Biochemist: The target is a DUF2190 family protein from an unclassified Mesorhizobium, possibly just one domain of it, and the design is an 89-residue minibinder.

The target sequence is MTALTITAANVLAGSNSSRDNGRAGVAVTAGQVVYKATDGTYKLADTNDASAIVRVPKGIALHAAAANQPLAVHLKGPITIGATVVPGVAYYLGGTAGTIVPIADLTTGDHPALLGMATSATDIDIEIQAPDAVL

The binder starts as DNDEEGYPKVYKDENGDILFEVYDGDEVLQRINLKEAGVDNANSYKYEDDGDIFYEIEFVTKKGKKNVAMSDDKEEIKEVFDKILEILQ

What is the site like?

Structural biologist: Mostly loops, rich in alanine, notably the target's A64 to A66. It also includes a short helix at A8 to N10, the positively charged R19 and R23, and N21, H63 and P70. All structures and outcomes here are computed, so the verdicts reflect predictions and no measured affinity.

Biochemist: Each round mutates the template, the best binder so far. What does E5->Q + Q30->L + F54->L + N67->R do?

Structural biologist: E5 grazes target Q69, while Q30 rests on target A64, F54 on N21 and P70, and N67 on L62. The variant scores far below the template. The binder shifts, L54 keeps only P70, and binder E56 loses its salt bridge to target R19. The new R67 lies near that arginine, so repulsion may contribute.

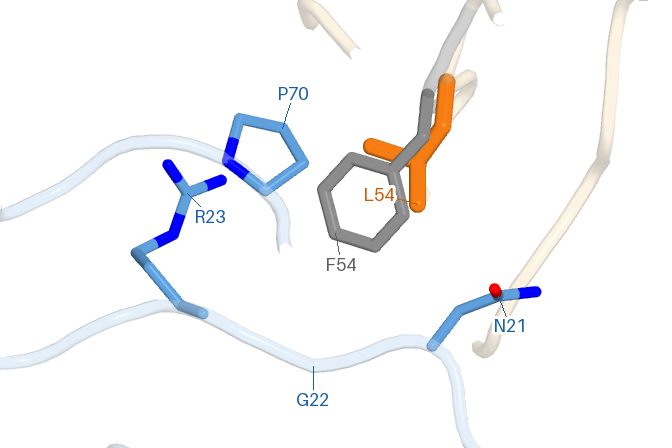
F54->L beside target N21, R23 and P70, with the old side chain gray, the new one orange and target residues blue. The close-ups each come from a single predicted structure, whose polar contacts are dashed; the text follows the consensus of the predictions, so the two can differ.

Biochemist: And L29->A + Q30->M + F54->Y + N67->Y?

Structural biologist: The new position here is L29, on the third strand, covering target A27, A65 and A66. This set is predicted to be very harmful. No reliable complex emerges; shrinking the leucine could remove hydrophobic packing, but its share is unknown.

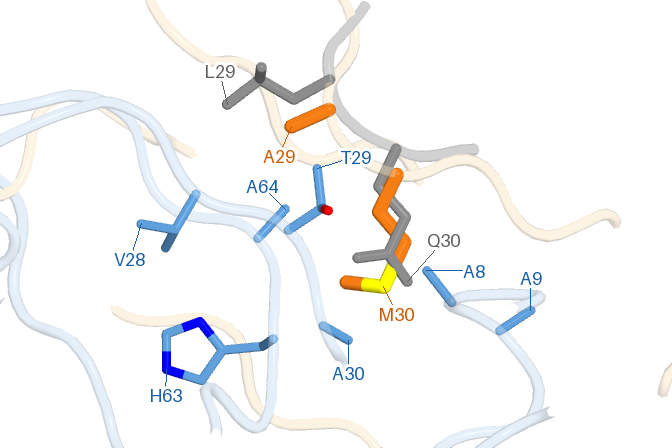
L29->A + Q30->M overlaid on the template's pose, near target T29, A30 and A64.

Biochemist: What about V22->L + F54->L + E56->R + N67->Y?

Structural biologist: V22 sits against target A64, and E56, on the fifth strand, pairs with target R19. Predicted binding is much weaker, with no trustworthy placement. Turning an attractive charge into a repulsive one is a plausible cause, though not isolated.

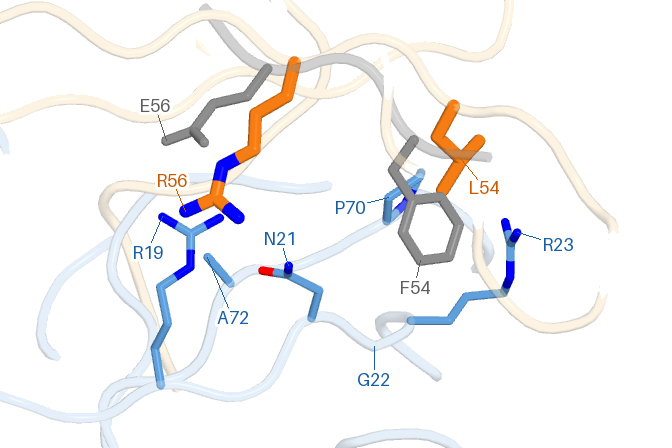
F54->L + E56->R overlaid on the template's pose, near target R19, N21 and P70.

Biochemist: D72->W alone?

Structural biologist: This loop aspartate forms a salt bridge with target R23 and touches P70. The swap is predicted to be harmless, with no gain, so D72 stays. Tryptophan lies against target R23, Q69 and P70 and hydrogen-bonds to the N68 backbone, which probably offsets the lost charge pair.

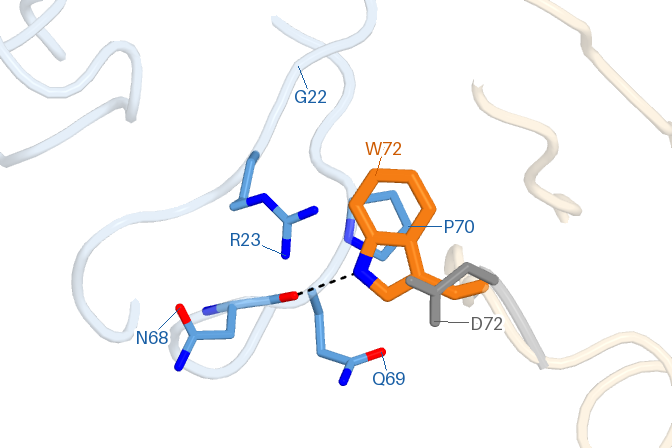
D72->W with target R23, N68, Q69 and P70.

Biochemist: How does G6->R + K63->R + V68->Y + A69->I fare?

Structural biologist: All make glancing contacts with the target: G6 with A66 and Q69, K63 with L12, V68 with H63 and A64, and A69 with H63. It scores far below the template, and the binding mode is uncertain. Every replacement is larger, so crowding is conceivable.

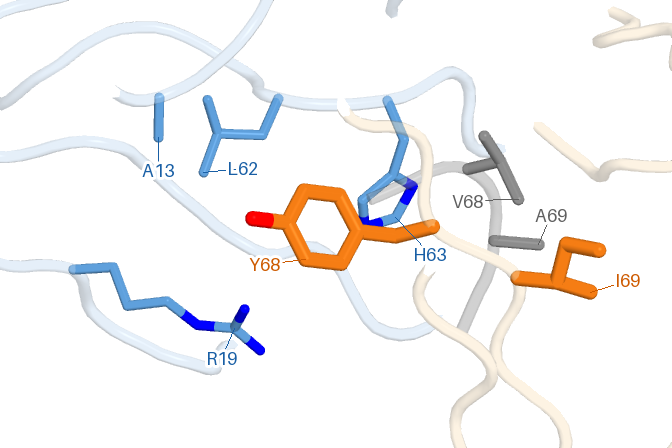
V68->Y + A69->I overlaid on the template's pose, near target R19, L62 and H63.

Biochemist: What about N67->L by itself?

Structural biologist: N67, on the sixth strand, leans on target L62. Leucine is predicted to be very harmful. No dependable pose remains to inspect, but with target R19 nearby, the position may need a small polar group.

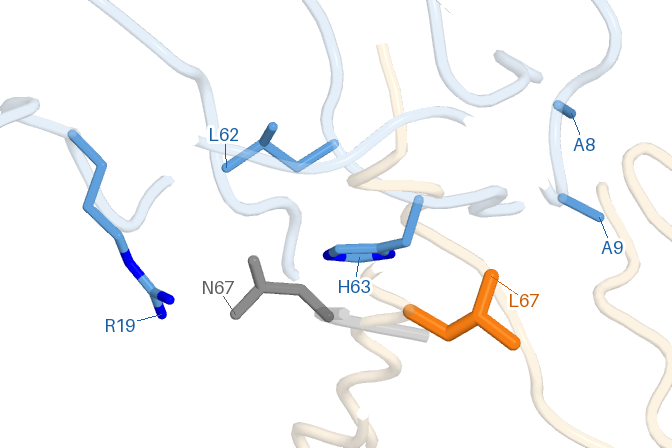
N67->L overlaid on the template's pose, near target R19, L62 and H63.

Biochemist: Next is G6->M + I32->L + E56->L + D72->E.

Structural biologist: G6 skims the target, I32 brushes target A9, and the two acids pair with target R19 and R23. The variant is predicted to bind far more weakly and finds no convincing position. Leucine cannot replace E56's salt bridge, which may be part of the reason.

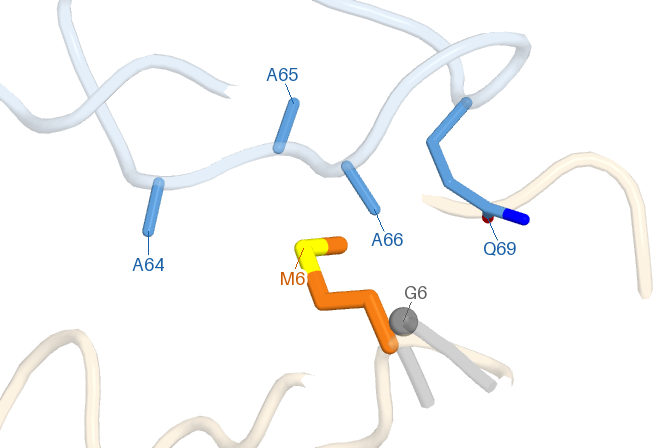
G6->M near target A65, A66 and Q69.

Biochemist: And A69->V?

Structural biologist: The binder's A69, on the sixth strand, only just reaches target H63. Valine scores far below it. The complex can no longer be placed with confidence, and so light a contact doesn't explain why.

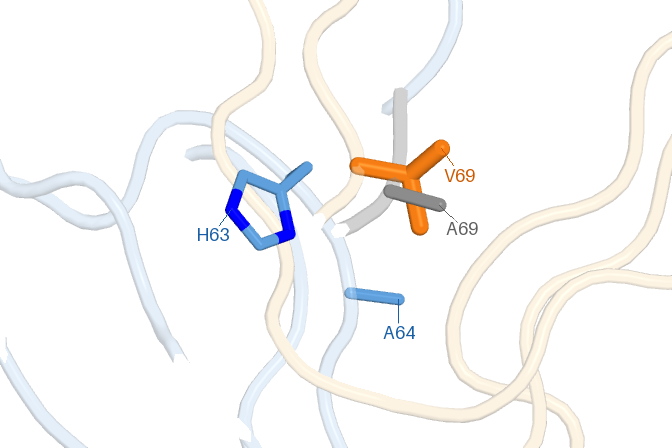
A69->V overlaid on the template's pose, near target H63 and A64.

Biochemist: What happens with Q30->N + E56->D + K63->Y + K66->M?

Structural biologist: Q30, E56 and K63 meet target A64, R19 and L12 respectively. K66 hydrogen-bonds to the target backbone at A8 and V11 and lies along A9 and L12. The combination is predicted to be harmful. Methionine keeps that packing without the hydrogen bonds, and the shorter D56 hardly reaches R19. Either loss could matter.

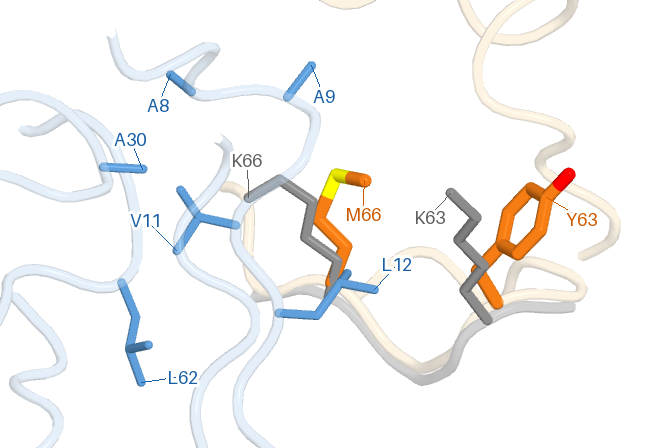
K66->M + K63->Y near target A8, A9, V11 and L12.

Biochemist: Q30->E + A42->V + Y47->S + M70->F?

Structural biologist: Q30 contacts target A64, A42 has no stable partner, and Y47 grazes target R19 and N21. M70, on the sixth strand, nestles among target N21, H63, P70, L71 and A72. Predicted binding is weaker, even though E30 adds hydrogen bonds to the target backbone at A30 and A64. F70 keeps methionine's neighbours, but binder F54 loses target N21, so the rigid ring may disturb adjacent packing.

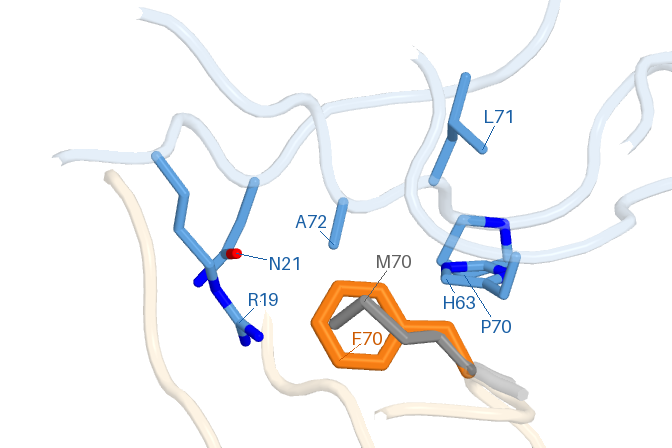
M70->F among target N21, H63, P70, L71 and A72.

Biochemist: What about Q30->S alone?

Structural biologist: That glutamine, on the third strand, presses against target A64. Serine is predicted to be helpful, and this variant becomes the template. It scarcely touches A64, so no added contact explains the gain. Perhaps a small side chain lets the strand settle more comfortably.

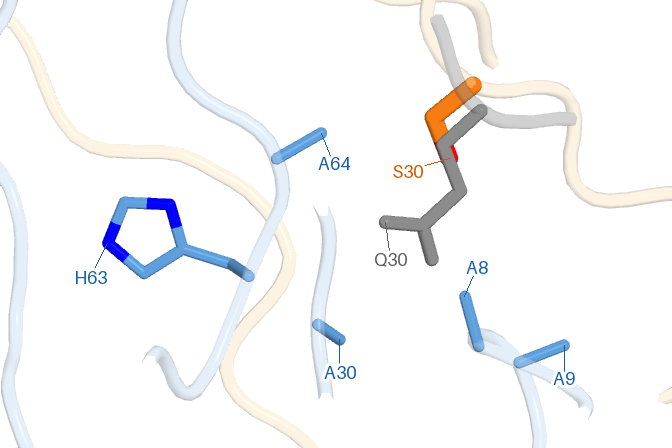
Q30->S near target A30, H63 and A64.

Biochemist: With S30 in place, what does M70->L do?

Structural biologist: The methionine now contacts target N21, H63, P70 and A72. Leucine scores level with it and isn't adopted. It gives up target H63 and picks up L71, while binder D49 gains a hydrogen bond to N21. A similarly sized aliphatic group seems to serve equally well.

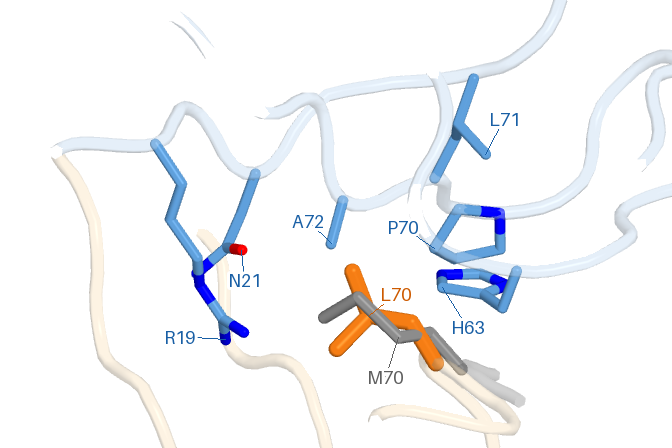
M70->L among target N21, H63, P70, L71 and A72.

Biochemist: And L29->Y?

Structural biologist: Here L29 spans target A27, T29, A65 and A66. With tyrosine, the binder is predicted to bind much more weakly. The ring lies on target A27, V28 and T29 and abandons A65 and A66, suggesting it is too long to sit on that alanine patch.

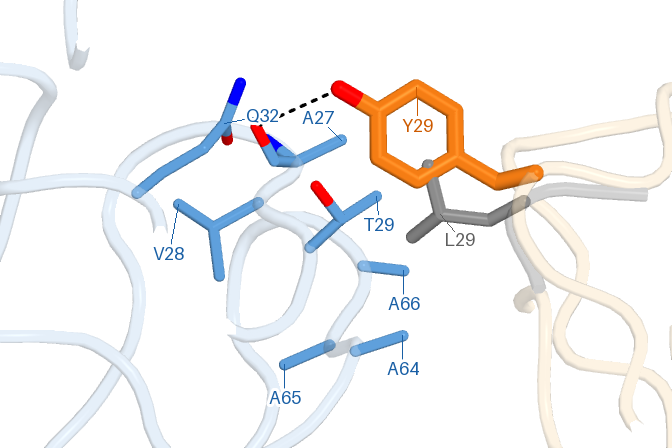
L29->Y near target A27, V28, T29, A65 and A66.

Biochemist: What of E4->D + A37->K + S44->T + N67->T?

Structural biologist: Only N67 has a lasting target contact, with L62. The set scores above the template and replaces it. K37 reaches from a loop to touch target A9 and hydrogen-bond to N10. T67 rests on target H63 and hydrogen-bonds to R19, as binder Y47 now does too, while D4 and T44 make no lasting contact. The new polar bonds are the likely benefit, but no single mutation can be credited.

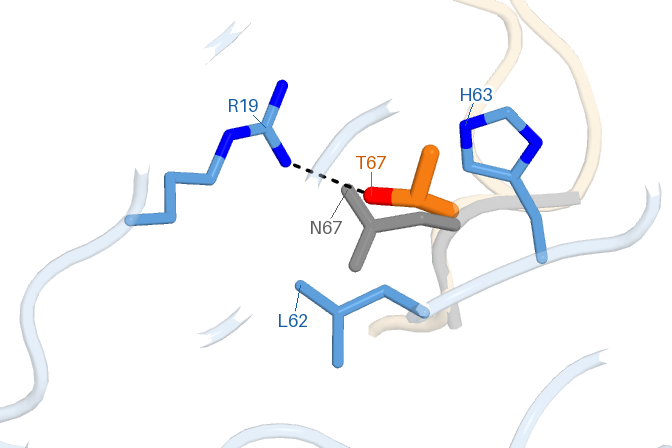
N67->T with target R19, L62 and H63.

Biochemist: From there, D24->E + F54->H + T67->N + V68->L?

Structural biologist: D24 touches target A66, F54 covers N21, G22 and P70, T67 bonds to R19, and V68 skims H63 and A64. This is predicted to be very harmful. E24 and H54 gain hydrogen bonds, to the target's A67 backbone and R23 respectively. However, H54 leaves N21 and G22, and N67 lacks the R19 bond; those losses may outweigh the gains.

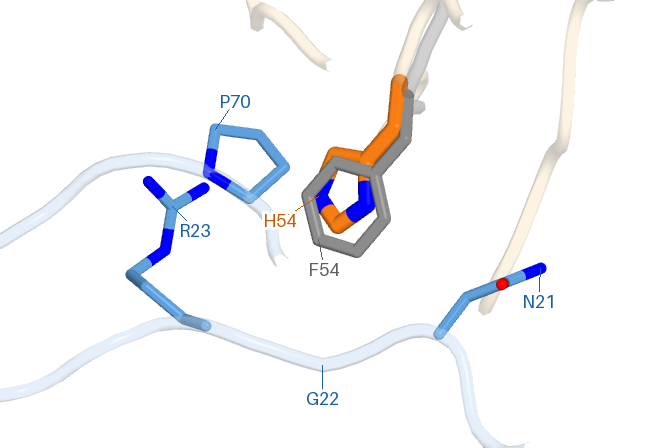
F54->H with target N21, G22, R23 and P70.

Biochemist: D24->S on its own?

Structural biologist: D24, on the second strand, lies against target A66. Serine is predicted to be harmless but no better, so the template stands. It keeps that contact, although binder L29 loses target A64. An alanine partner presumably has little use for the charge.

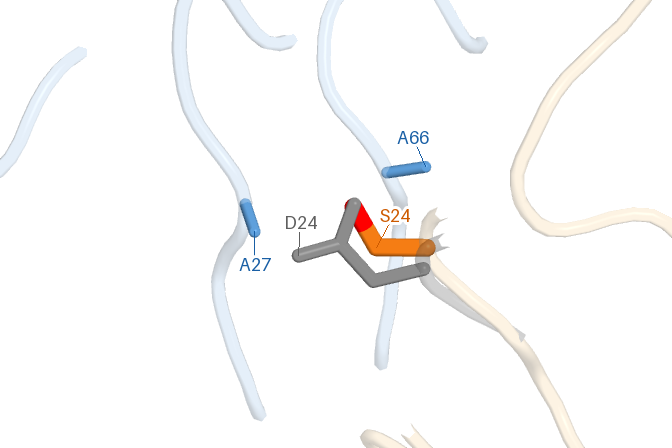
D24->S beside target A27 and A66.

Biochemist: How about L29->A + E56->D + K63->L + A69->L?

Structural biologist: L29 now covers target A27, T29, A64 and A65, and E56 pairs with R19. K63 and A69 lightly touch target L12 and H63. The variant scores below the template. D56 keeps the salt bridge this time and both new leucines remain peripheral, while A29 hardly reaches the target. Lost packing there is my main suspect.

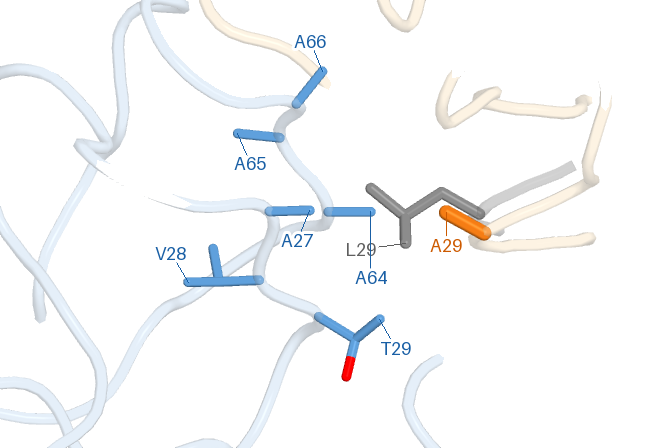
L29->A near target A27, T29, A64 and A65.

Biochemist: What does M70->Y do?

Structural biologist: M70 sits among target N21, H63, P70, L71 and A72. Tyrosine is predicted to weaken binding. It keeps those contacts and hydrogen-bonds to target R19 and N21, but binder Y47 loses its hold on both, and F54 loses target G22. The ring appears to compete with its own neighbours.

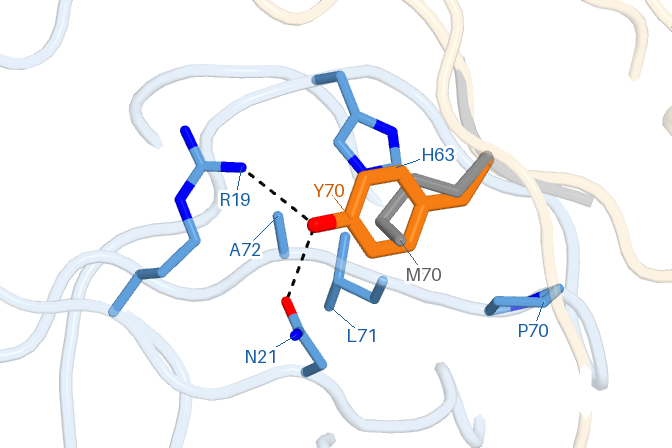
M70->Y among target R19, N21, H63 and P70.

Biochemist: And Y47->D + M70->Y + S71->H + D72->N?

Structural biologist: Y47 bonds to target R19 and rests on N21, M70 fills the same niche, S71 brushes target Q69 and P70, and D72 pairs with R23. Together the mutations score far below the template. D47 bonds to target N21 and H71 touches P70, but Y70 is nearly disengaged and N72 has no stable partner. Binder V22 and L29 also lose target A64 and A27, suggesting a wider rearrangement.

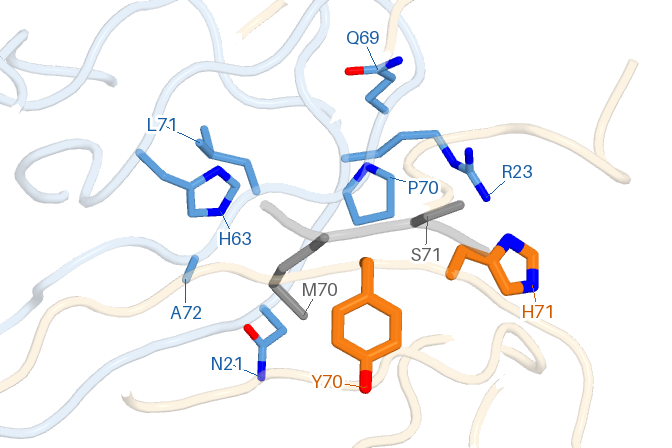
M70->Y + S71->H near target N21, R23, Q69 and P70.

Biochemist: Which design comes out best?

Structural biologist: The one carrying E4->D + Q30->S + A37->K + S44->T + N67->T. It scores above the starting binder, and its interface is predicted with confidence.

Its sequence is DNDDEGYPKVYKDENGDILFEVYDGDEVLSRINLKEKGVDNANTYKYEDDGDIFYEIEFVTKKGKKTVAMSDDKEEIKEVFDKILEILQ

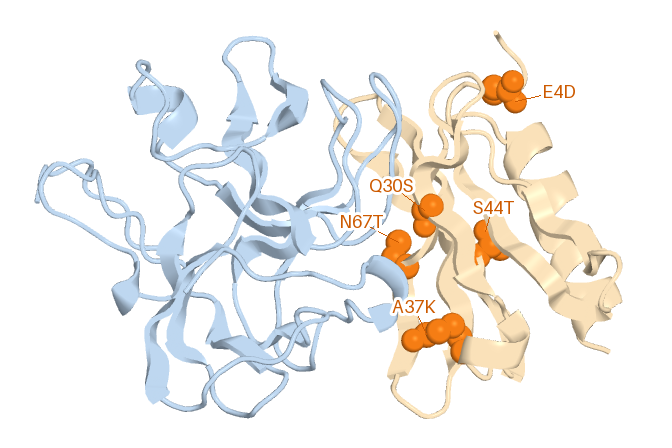
The whole final complex, with the target pale blue, the binder pale orange and side chains that differ from the start as orange spheres.

Biochemist: So what does this target want from a binder?

Structural biologist: The predictions favor moderately sized hydrophobic groups on its nonpolar patches: binder V22 and L29 over the alanines around target A64, F54 against target N21, G22 and P70, and methionine or leucine at binder position 70. Serine suits binder position 30.

They also favor polar partners around that packing. Target R19 takes an acid at binder position 56 and hydrogen bonds from Y47 and T67, while binder K66 and K37 engage the target stretch from A8 to L12. Most of these were changed only in combination, so their individual worth is less certain. Binder position 24 tolerates serine, and position 72 can meet target R23 with aspartate or tryptophan.

In the binder, the predictions argue against tyrosine at 29 or 70, leucine at 67 and valine at 69, and more tentatively against alanine at 29 or a positive charge facing target R19. An extra hydrogen bond is not expected to help if it costs the neighbouring contacts.